Mutating a minibinder against a DUF4440 protein

The target is a DUF4440 domain-containing protein from the Bacillus cereus group.

Target sequence: MNQLYKSNNMQIILKIYDGLSSSNMNPLLKNLDDNIQWIETTGFPYGGNYNGIESVKLIFSRLESEWDNYKSTAQNYYETTDEQIIIVEGFYSGVYKKTKNPFQANFVHIWKFEDRKIIEFKQCVDSYLVRKVMNP

Starting binder sequence: GVRVITEADVEAFLDGLKEAKTLDEMQAIIMLFIKLNSPLLFGEDDDDESDEEEEASRRARELLAKMWSLFDDAEAAEAAANQ

Here is the predicted structure of the unmutated complex.
């Protein structure tokens, strides 16, 4: 019974992180609701609320432009019993281009689904470790 | 076909950023660039890569990095002015 009982939403999430590890955003972008609420935690350098798919593209473009090898590495996956919320534990890693300083910072990502689309994303991250490499 | 970022395109977007009066206006210009060049920037729906397409993608990412650098400078200046 090992591989047969992944929910539809969990299968989407697994494909998203596989894509993100290889600089492919297509699995993410195609599964977002048009009115996605994308929430980056207060204190993160890019913290704020980003409404809609184009705003998500905006923040990812900024990350790609300012960081080398910015990666989201998933370690643990959890799903609520109603299958509508998936929580991912992992870490960011990368090198800030302006300082050439590497970082690694733990994250928690909370994905909320409705009708097999992602309607909300929220991240929490150890923002000090991110900001430290931006402002040594 | 292949989207090509001309020198005229570069000049227009950078001039737009210089003419912008607020960070919101600058961000809107960057969002427009991203919308017009999404296939080059994110690889949407394209798993074929010619040398021409690869160069176009590289040029798009280079211009976008310059645009974000200008935005970051303006953002830092605004933050300093509010201290």
């Amino acid at each position: 019974m090992n591989q047969l009982y992944k929910s539809n939403n969990m299968q989407i999430i697994l494909k998203i992180y596989d894509g993100l590890s290889s600089s492919n955003m297509n699995p993410l972008l195609k599964n977002l609701d048009d009115n996605i609420q994308w929430i980056e935690t207060t204190g993160f350098p890019y913290g704020g609320n980003y409404n809609g798919i184009e705003s998500v593209k905006l923040i990812f473009s900024r990350l790609e432009s300012e960081w080398d090898n910015y990666k989201s590495t998933a370690q643990n996956y959890y799903e609520t019993t109603d299958e509508q919320i998936i929580i991912v534990e992992g870490f960011y890693s990368g090198v800030y281009k302006k300082t050439k300083n590497p970082f690694q910072a733990n994250f928690v990502h909370i994905w909320k689904f409705e009708d097999r689309k992602i309607i909300e994303f929220k991240q929490c991250v150890d923002s000090y470790l991110v900001r430290k490499v931006m402002n040594p | 076909g292949v989207r090509v970022i001309t020198e005229a395109d570069v000049e227009a977007f950078l001039d737009g950023l210089k003419e912008a009066k607020t960070l919101d206006e600058m961000q809107a210009i960057i969002m427009l660039f991203i919308k017009l060049n999404s296939p080059l920037l994110f690889g949407e729906d394209d798993d074929d890569e010619s040398d021409e397409e690869e160069e176009a993608s590289r040029r798009a990412r280079e211009l976008l990095a310059k645009m974000w650098s200008l935005f970051d400078d303006a953002e830092a200046a605004e933050a300093a002015a509010n201290q």

All structures and binding effects here come from computation, not from measurement.

Problem. With the starting binder as the baseline, categorise A65D/S69A: affinity-enhancing, affinity-reducing, or affinity-neutral.

Solution. Affinity-enhancing, by prediction. In binder helix 3, Ala65 only grazes the target's Ser65, whereas Asp65 rests against it and forms a hydrogen bond. Binder position 69 has no stable contact either way, and Leu64 eases away from the target's Ser61. Pairing a carboxylate with a hydroxyl plausibly explains the gain, though neither mutation is tested alone. This mutant becomes the baseline.

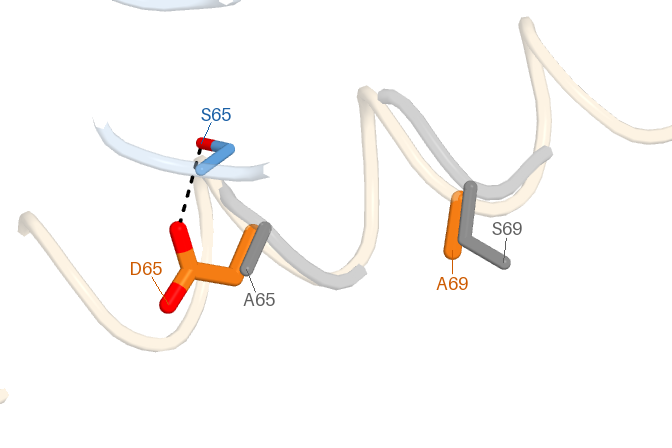
A65D/S69A near the target's Ser65, with old side chains gray, new ones orange and target residues blue. In every panel, a dashed line is a polar contact in that particular model; some don't hold up in repeat predictions, and the text doesn't count them.

Problem. If we make M31R/D45P, do we lose affinity?

Solution. No, we are predicted to gain it. Met31 in binder helix 2 lies against the target's Glu54, Ser55 and Leu58, while Arg31 concentrates on Ser55 and hydrogen-bonds to it. Loop position 45 makes no lasting contact before or after, but proline may stiffen the loop. Either mutation could be responsible, and both enter the baseline.

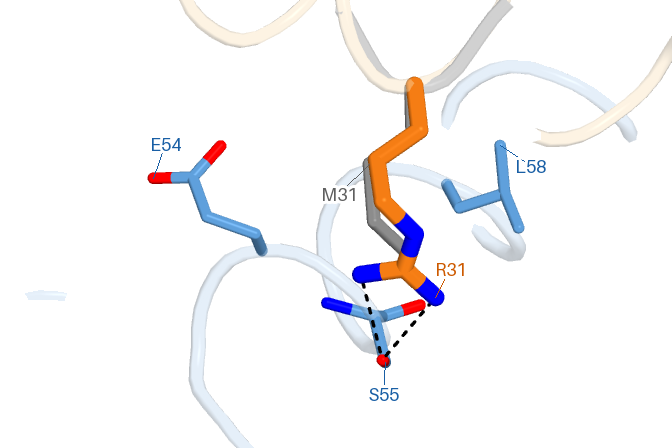
M31R beside the target's Glu54, Ser55 and Leu58.

Problem. Rate R31M/F71Y as positive, negative, or null for affinity.

Solution. Null, most likely, according to the model. The binder's Met31 gives up the hydrogen bond to the target's Ser55 but recovers contact with Glu54 and Leu58. In helix 3, Tyr71 leans on the target's Arg62 just as Phe71 does. Unless the mutations offset each other, position 31 seems to accept either hydrogen bonding or broader packing. The baseline stays.

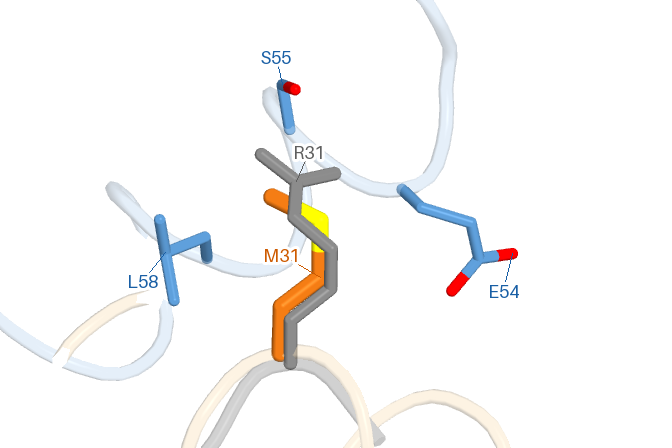
R31M beside the target's Glu54, Ser55 and Leu58.

Problem. Is S38G/E44D/D65A/E75A affinity-enhancing, affinity-reducing, or affinity-neutral?

Solution. Strongly affinity-reducing, by prediction, and the mutant cannot be placed reliably on the target. Three polar links lose their binder side chains: Ser38 to the target's Lys57, Asp65 to Ser65, and the salt bridge from Glu75 to Arg62. The loop's Glu44, which touches the target's Asn26, is also shortened. The combined loss may be too much, but no single cause is isolated. We keep the baseline.

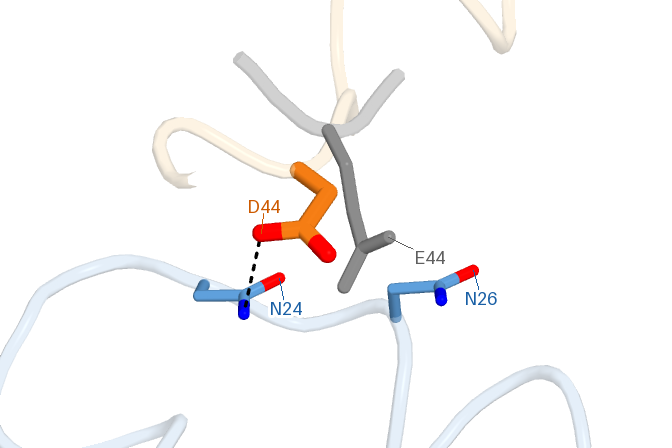
E44D near the target's Asn24 and Asn26.

Problem. Does F42W/F71N cost us affinity?

Solution. Yes, predicted affinity falls sharply, and no dependable binding mode emerges. Phe42 in binder helix 2 nestles against the target's Met25, Leu29 and Lys57, where tryptophan may be too bulky. Asn71 takes away the aromatic face that Phe71 offers the target's Arg62. Either could do the damage, and neither is kept.

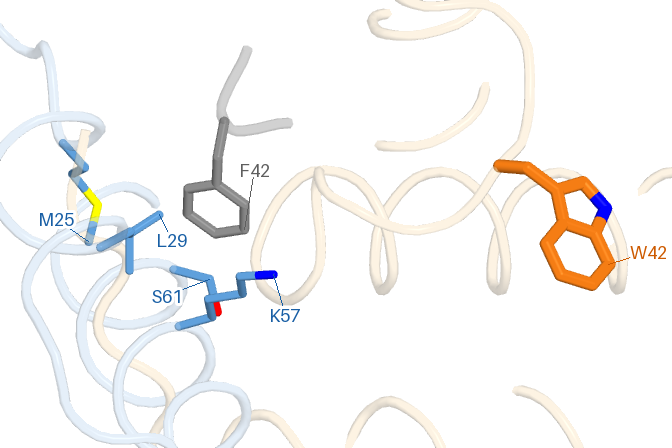
F42W overlaid on the baseline pose, with the target's Met25, Leu29, Lys57 and Ser61.

Problem. Rate D65R/D72V/E75V as positive, negative, or null for affinity.

Solution. Strongly negative, most likely, as the model finds no convincing complex. In the baseline, the binder's Asp72 and Glu75 both form salt bridges with the target's Arg62, although Asp72 also sits near the like-charged Glu66. Valines can form neither bridge and suit helices poorly, while Arg65 reverses the charge facing the target's Ser65. Stripping three acids from helix 3 probably leaves it ill matched to the surface around Arg62. The baseline stands.

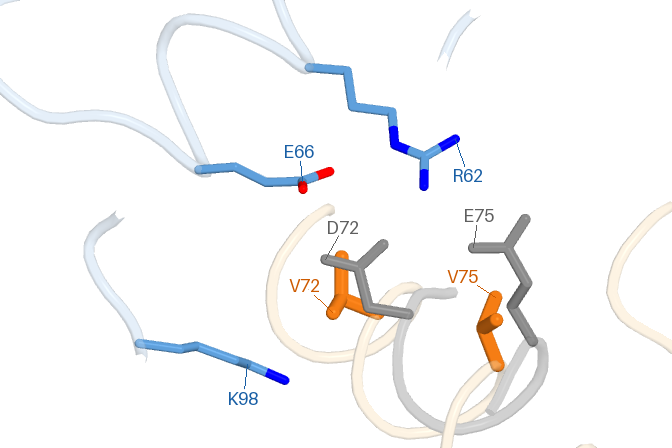
D72V/E75V near the target's Arg62, Glu66 and Lys98.

Problem. Categorise F42Y/R61M: affinity-enhancing, affinity-reducing, or affinity-neutral.

Solution. Affinity-reducing, by a wide predicted margin. The binder's Tyr42 still meets the target's Met25, Leu29 and Lys57. In helix 3, Arg61 touches the target's Glu64 and hydrogen-bonds to Ser65, whereas Met61 holds on to neither. The binder's Leu64 and Trp68 settle against the target's Ser61, but Arg31 loses its packing on Ser55 and Glu44 on Asn26. Placing a hydroxyl in a greasy patch or losing arginine's charge might hurt, though the contacts do not clearly explain so large a drop. The mutant is discarded.

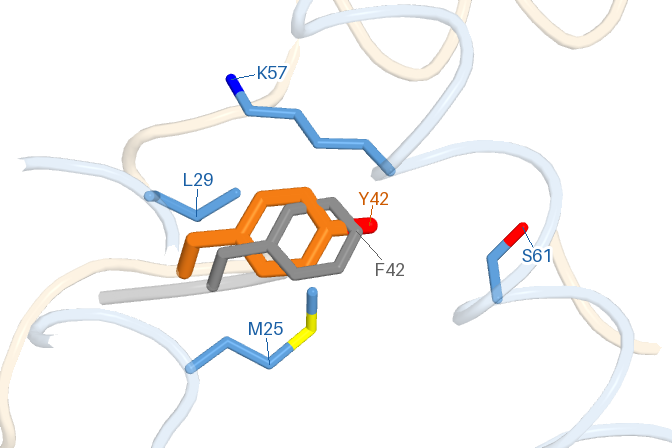
F42Y with the target's Met25, Leu29, Lys57 and Ser61.

Problem. If we make K35A/R61E/D72E/E75D, do we lose affinity?

Solution. Yes, computed affinity falls steeply, and the pose becomes uncertain. Glu61 puts a negative charge where the binder's Arg61 meets the target's Glu64, which probably causes repulsion. Ala35 removes a helix 2 lysine that skims the target's Glu54. The swaps at binder positions 72 and 75 preserve charge but alter the reach toward the target's Arg62. We cannot separate these effects, and the baseline remains.

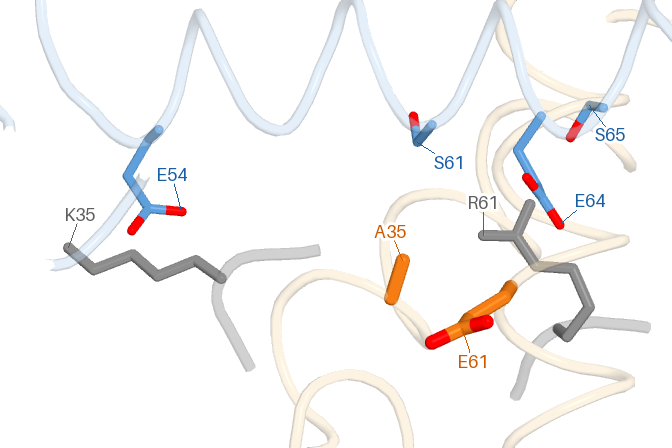
R61E/K35A overlaid on the baseline pose, with the target's Glu54, Ser61, Glu64 and Ser65.

Problem. Is R31N/G43L/W68E positive, negative, or null for affinity?

Solution. Very negative, the model suggests, with no trustworthy pose. Trp68 in binder helix 3 spans the target's Leu58, Arg62 and Ser65 and hydrogen-bonds to Ser61. Glutamate cannot cover that surface, making it the leading suspect. However, the binder's Asn31 may also fall short of the target's Ser55, and Leu43 replaces a flexible loop glycine beside the target's Asn26. None is retained.

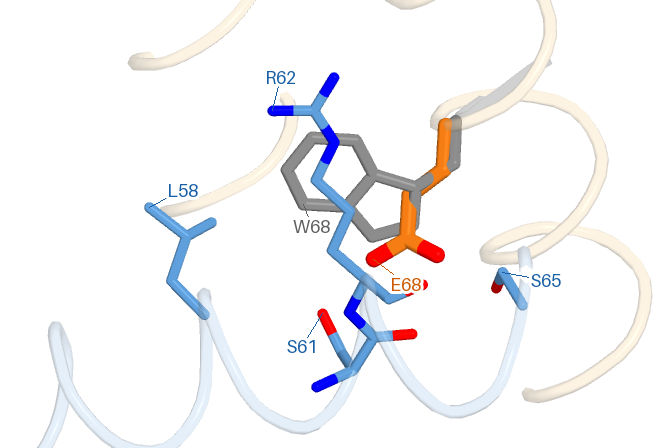
W68E overlaid on the baseline pose, with the target's Leu58, Ser61, Arg62 and Ser65.

Problem. Categorise F71D/D72N: affinity-enhancing, affinity-reducing, or affinity-neutral.

Solution. Severely affinity-reducing in the prediction, which settles on no clear complex. Both binder positions face the target's Arg62: Phe71 supplies a ring and Asp72 a salt bridge. The mutant shifts the negative charge along by one position and drops the ring. Since the Tyr71 mutant holds level while those with Asn71 or Asp71 fall, the ring may matter, although each comes with another mutation. The baseline is unchanged.

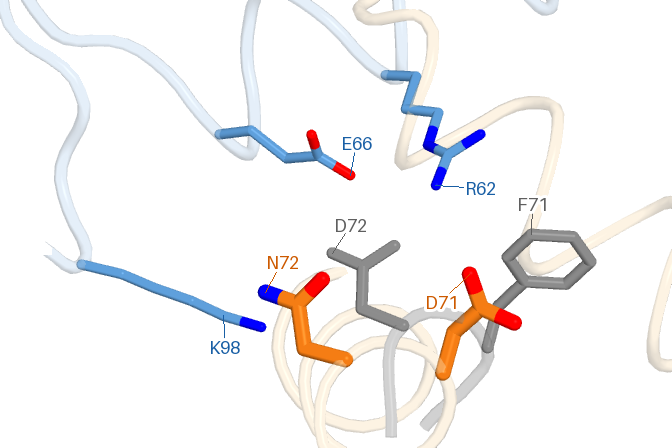
D72N/F71D overlaid on the baseline pose, with the target's Arg62, Glu66 and Lys98.

Problem. Would F13K/E44D/D65A lose us affinity?

Solution. Yes, expected affinity falls a long way, and the binder's placement is unreliable. Ala65 forfeits the hydrogen bond to the target's Ser65, and Asp44 shortens the side chain touching the target's Asn26. Phe13 in binder helix 1 has no regular target contact, so lysine there might instead disturb the binder's own fold. The starting design docks with Ala65, so that reversion seems an incomplete explanation. We stay with the baseline.

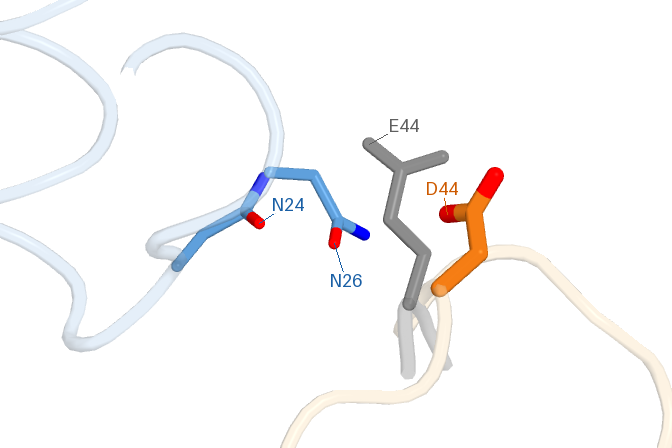
E44D near the target's Asn24 and Asn26.

Problem. Rate Q27M/F42A/E44Q as positive, negative, or null for affinity.

Solution. Strongly negative, most likely, with no credible modelled complex. Alanine is too small to replace the binder's Phe42 against the target's Met25, Leu29 and Lys57, which is the most plausible cause. The other mutations look milder: Met27 replaces a helix 2 glutamine lying on the target's Leu58, and Gln44 neutralises the glutamate at the target's Asn26. All are set aside.

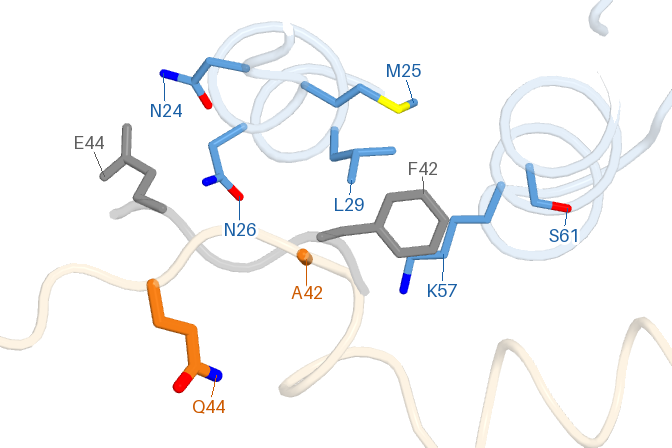
F42A/E44Q overlaid on the baseline pose, with target residues including Met25, Asn26, Leu29 and Lys57.

Problem. Does R31Q/F42W/L64K/W68A count as affinity-enhancing, affinity-reducing, or affinity-neutral?

Solution. Heavily affinity-reducing, by computation, and the pose is unresolved. Ala68 removes the binder's broad tryptophan contact around the target's Leu58 and Arg62, while Trp42 may again crowd the target's Met25 and Leu29. Gln31 alters the partner of the target's Ser55, and Lys64 adds charge where leucine brushes the target's Ser61 and Ser65. Disturbing both aromatics probably dominates. The baseline holds.

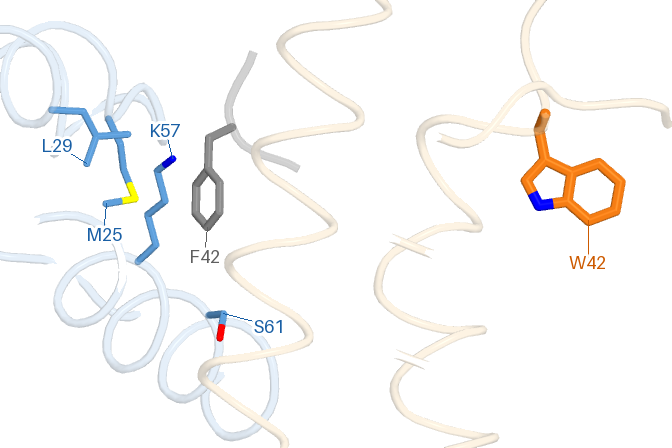
F42W overlaid on the baseline pose, with the target's Met25, Leu29, Lys57 and Ser61.

Problem. If we make I34V/D72P, do we lose affinity?

Solution. Yes, modelled affinity falls greatly, with no well-defined complex. Val34 trims a carbon from the helix 2 isoleucine that presses against the target's Lys57 and Leu58. Pro72 removes a salt bridge to the target's Arg62, but its effect on the backbone may matter more: proline can kink helix 3 close to the binder's Trp68, Phe71 and Glu75. Neither mutation is carried forward.

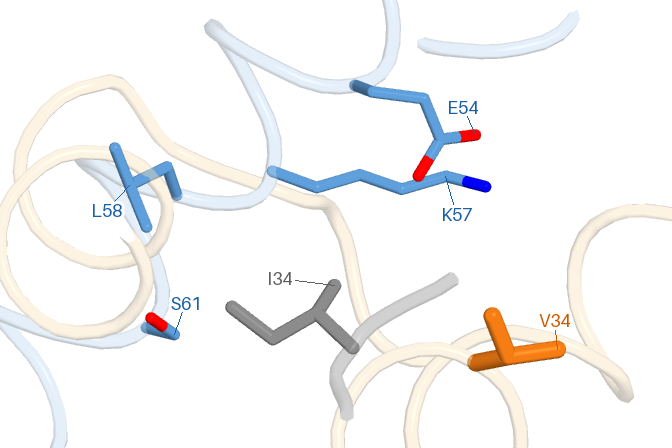
I34V overlaid on the baseline pose, with the target's Glu54, Lys57, Leu58 and Ser61.

Problem. Rate Q27E/E44D/L64M as positive, negative, or null for affinity.

Solution. Positive, most likely, according to the model. The binder's flexible Met64 fits against the target's Ser61, which Leu64 only brushes, and Glu27 keeps the contact with the target's Leu58. Asp44 just skims the target's Asn24 and Asn26, but its neighbour Pro45 now rests on Asn24. The added packing may explain the gain, which comes despite the binder's Arg61 losing its hydrogen bond to the target's Ser65. Asp44 is evidently tolerable here, which points to its companions in the earlier drops. This mutant is the new baseline.

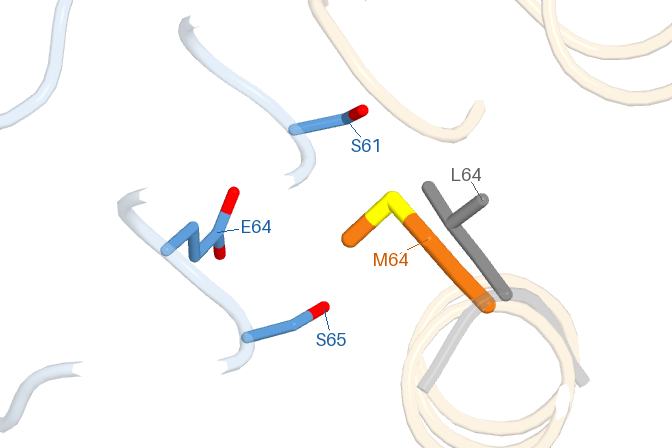
L64M beside the target's Ser61, Glu64 and Ser65.

Problem. Categorise D15S/E49K/L70I/D72G: affinity-enhancing, affinity-reducing, or affinity-neutral.

Solution. Affinity-enhancing, by prediction. Binder positions 15 in helix 1, 49 in the loop and 70 in helix 3 make no persistent target contact before or after. Gly72 surrenders the salt bridge to the target's Arg62 but also removes a negative charge near Glu66, and the binder's Asp73 gains a salt bridge to the target's Lys98. That exchange may be favorable, though the other mutations could contribute. Losing the Asp72 bridge therefore seems insufficient to explain the earlier drops. All four mutations join the baseline.

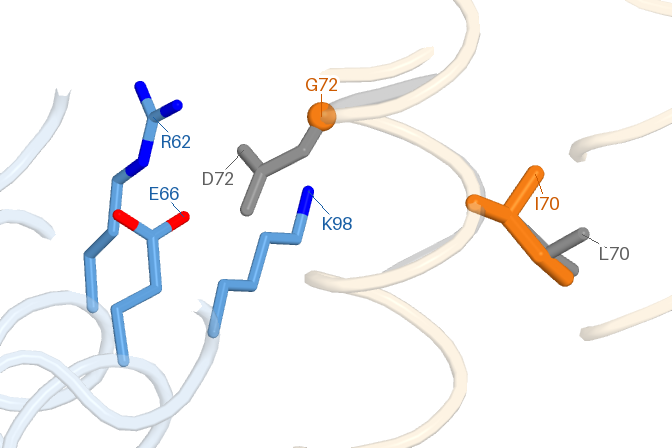
D72G/L70I near the target's Arg62, Glu66 and Lys98.

Problem. Do we lose affinity with D9E/F33L?

Solution. Yes, predicted affinity plunges, and the pose can no longer be trusted. Neither binder position, 9 in helix 1 or 33 in helix 2, keeps steady contact with the target in the baseline, so the contacts offer no explanation. The smaller Leu33 might loosen the binder's core. The baseline stays.

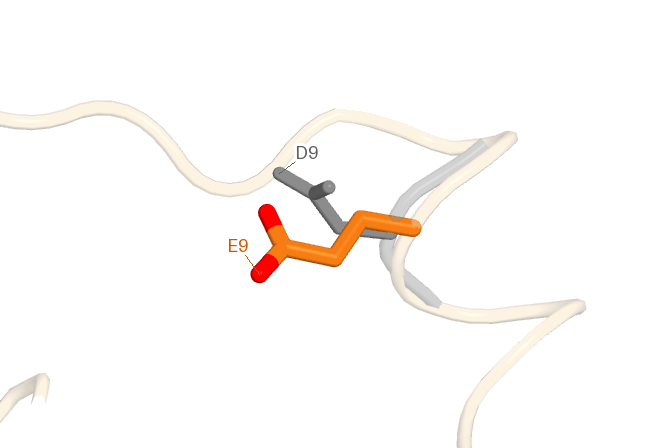
D9E overlaid on the baseline pose, with no target residue near enough to be drawn.

The best design is thus the baseline reached with D15S/E49K/L70I/D72G, which also carries A65D/S69A, M31R/D45P and Q27E/E44D/L64M. It is predicted to bind far better than the start, through a confidently modelled interface.

Final binder sequence: GVRVITEADVEAFLSGLKEAKTLDEMEAIIRLFIKLNSPLLFGDPDDDKSDEEEEASRRARELMDKMWAIFGDAEAAEAAANQ

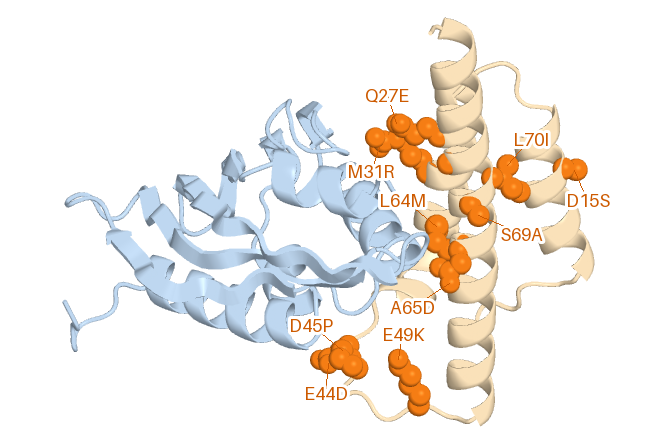
The final complex, with the target pale blue, the binder pale orange and side chains that differ from the start as orange spheres.

For this target, the predictions favor a binder with Phe42 against the target's Met25, Leu29 and Lys57, Trp68 across Leu58, Ser61, Arg62 and Ser65, and an aromatic ring at position 71 on Arg62. The binder's Ile30 and Ile34 add hydrophobic cover for the target's Leu58, joined by Glu27, while Met64 fits against Ser61 and Pro45 against Asn24. Around this packing, they favor hydrogen bonds from the binder's Ser38 to Lys57, Asp65 to Ser65 and Arg31 to Ser55, though methionine at 31 appears comparable. Acids at binder positions 75 and 73 pair with the target's Arg62 and Lys98, while position 72, near the target's Glu66, can do without one.

The predictions disfavor mutants that resize Phe42, replace Trp68 or Arg61, drop the ring at 71, put proline in helix 3 or remove several polar links together. They also suggest caution with Phe13 and Phe33, which may support the binder's fold. Since every mutant combines mutations, each of these preferences for a single position remains an inference.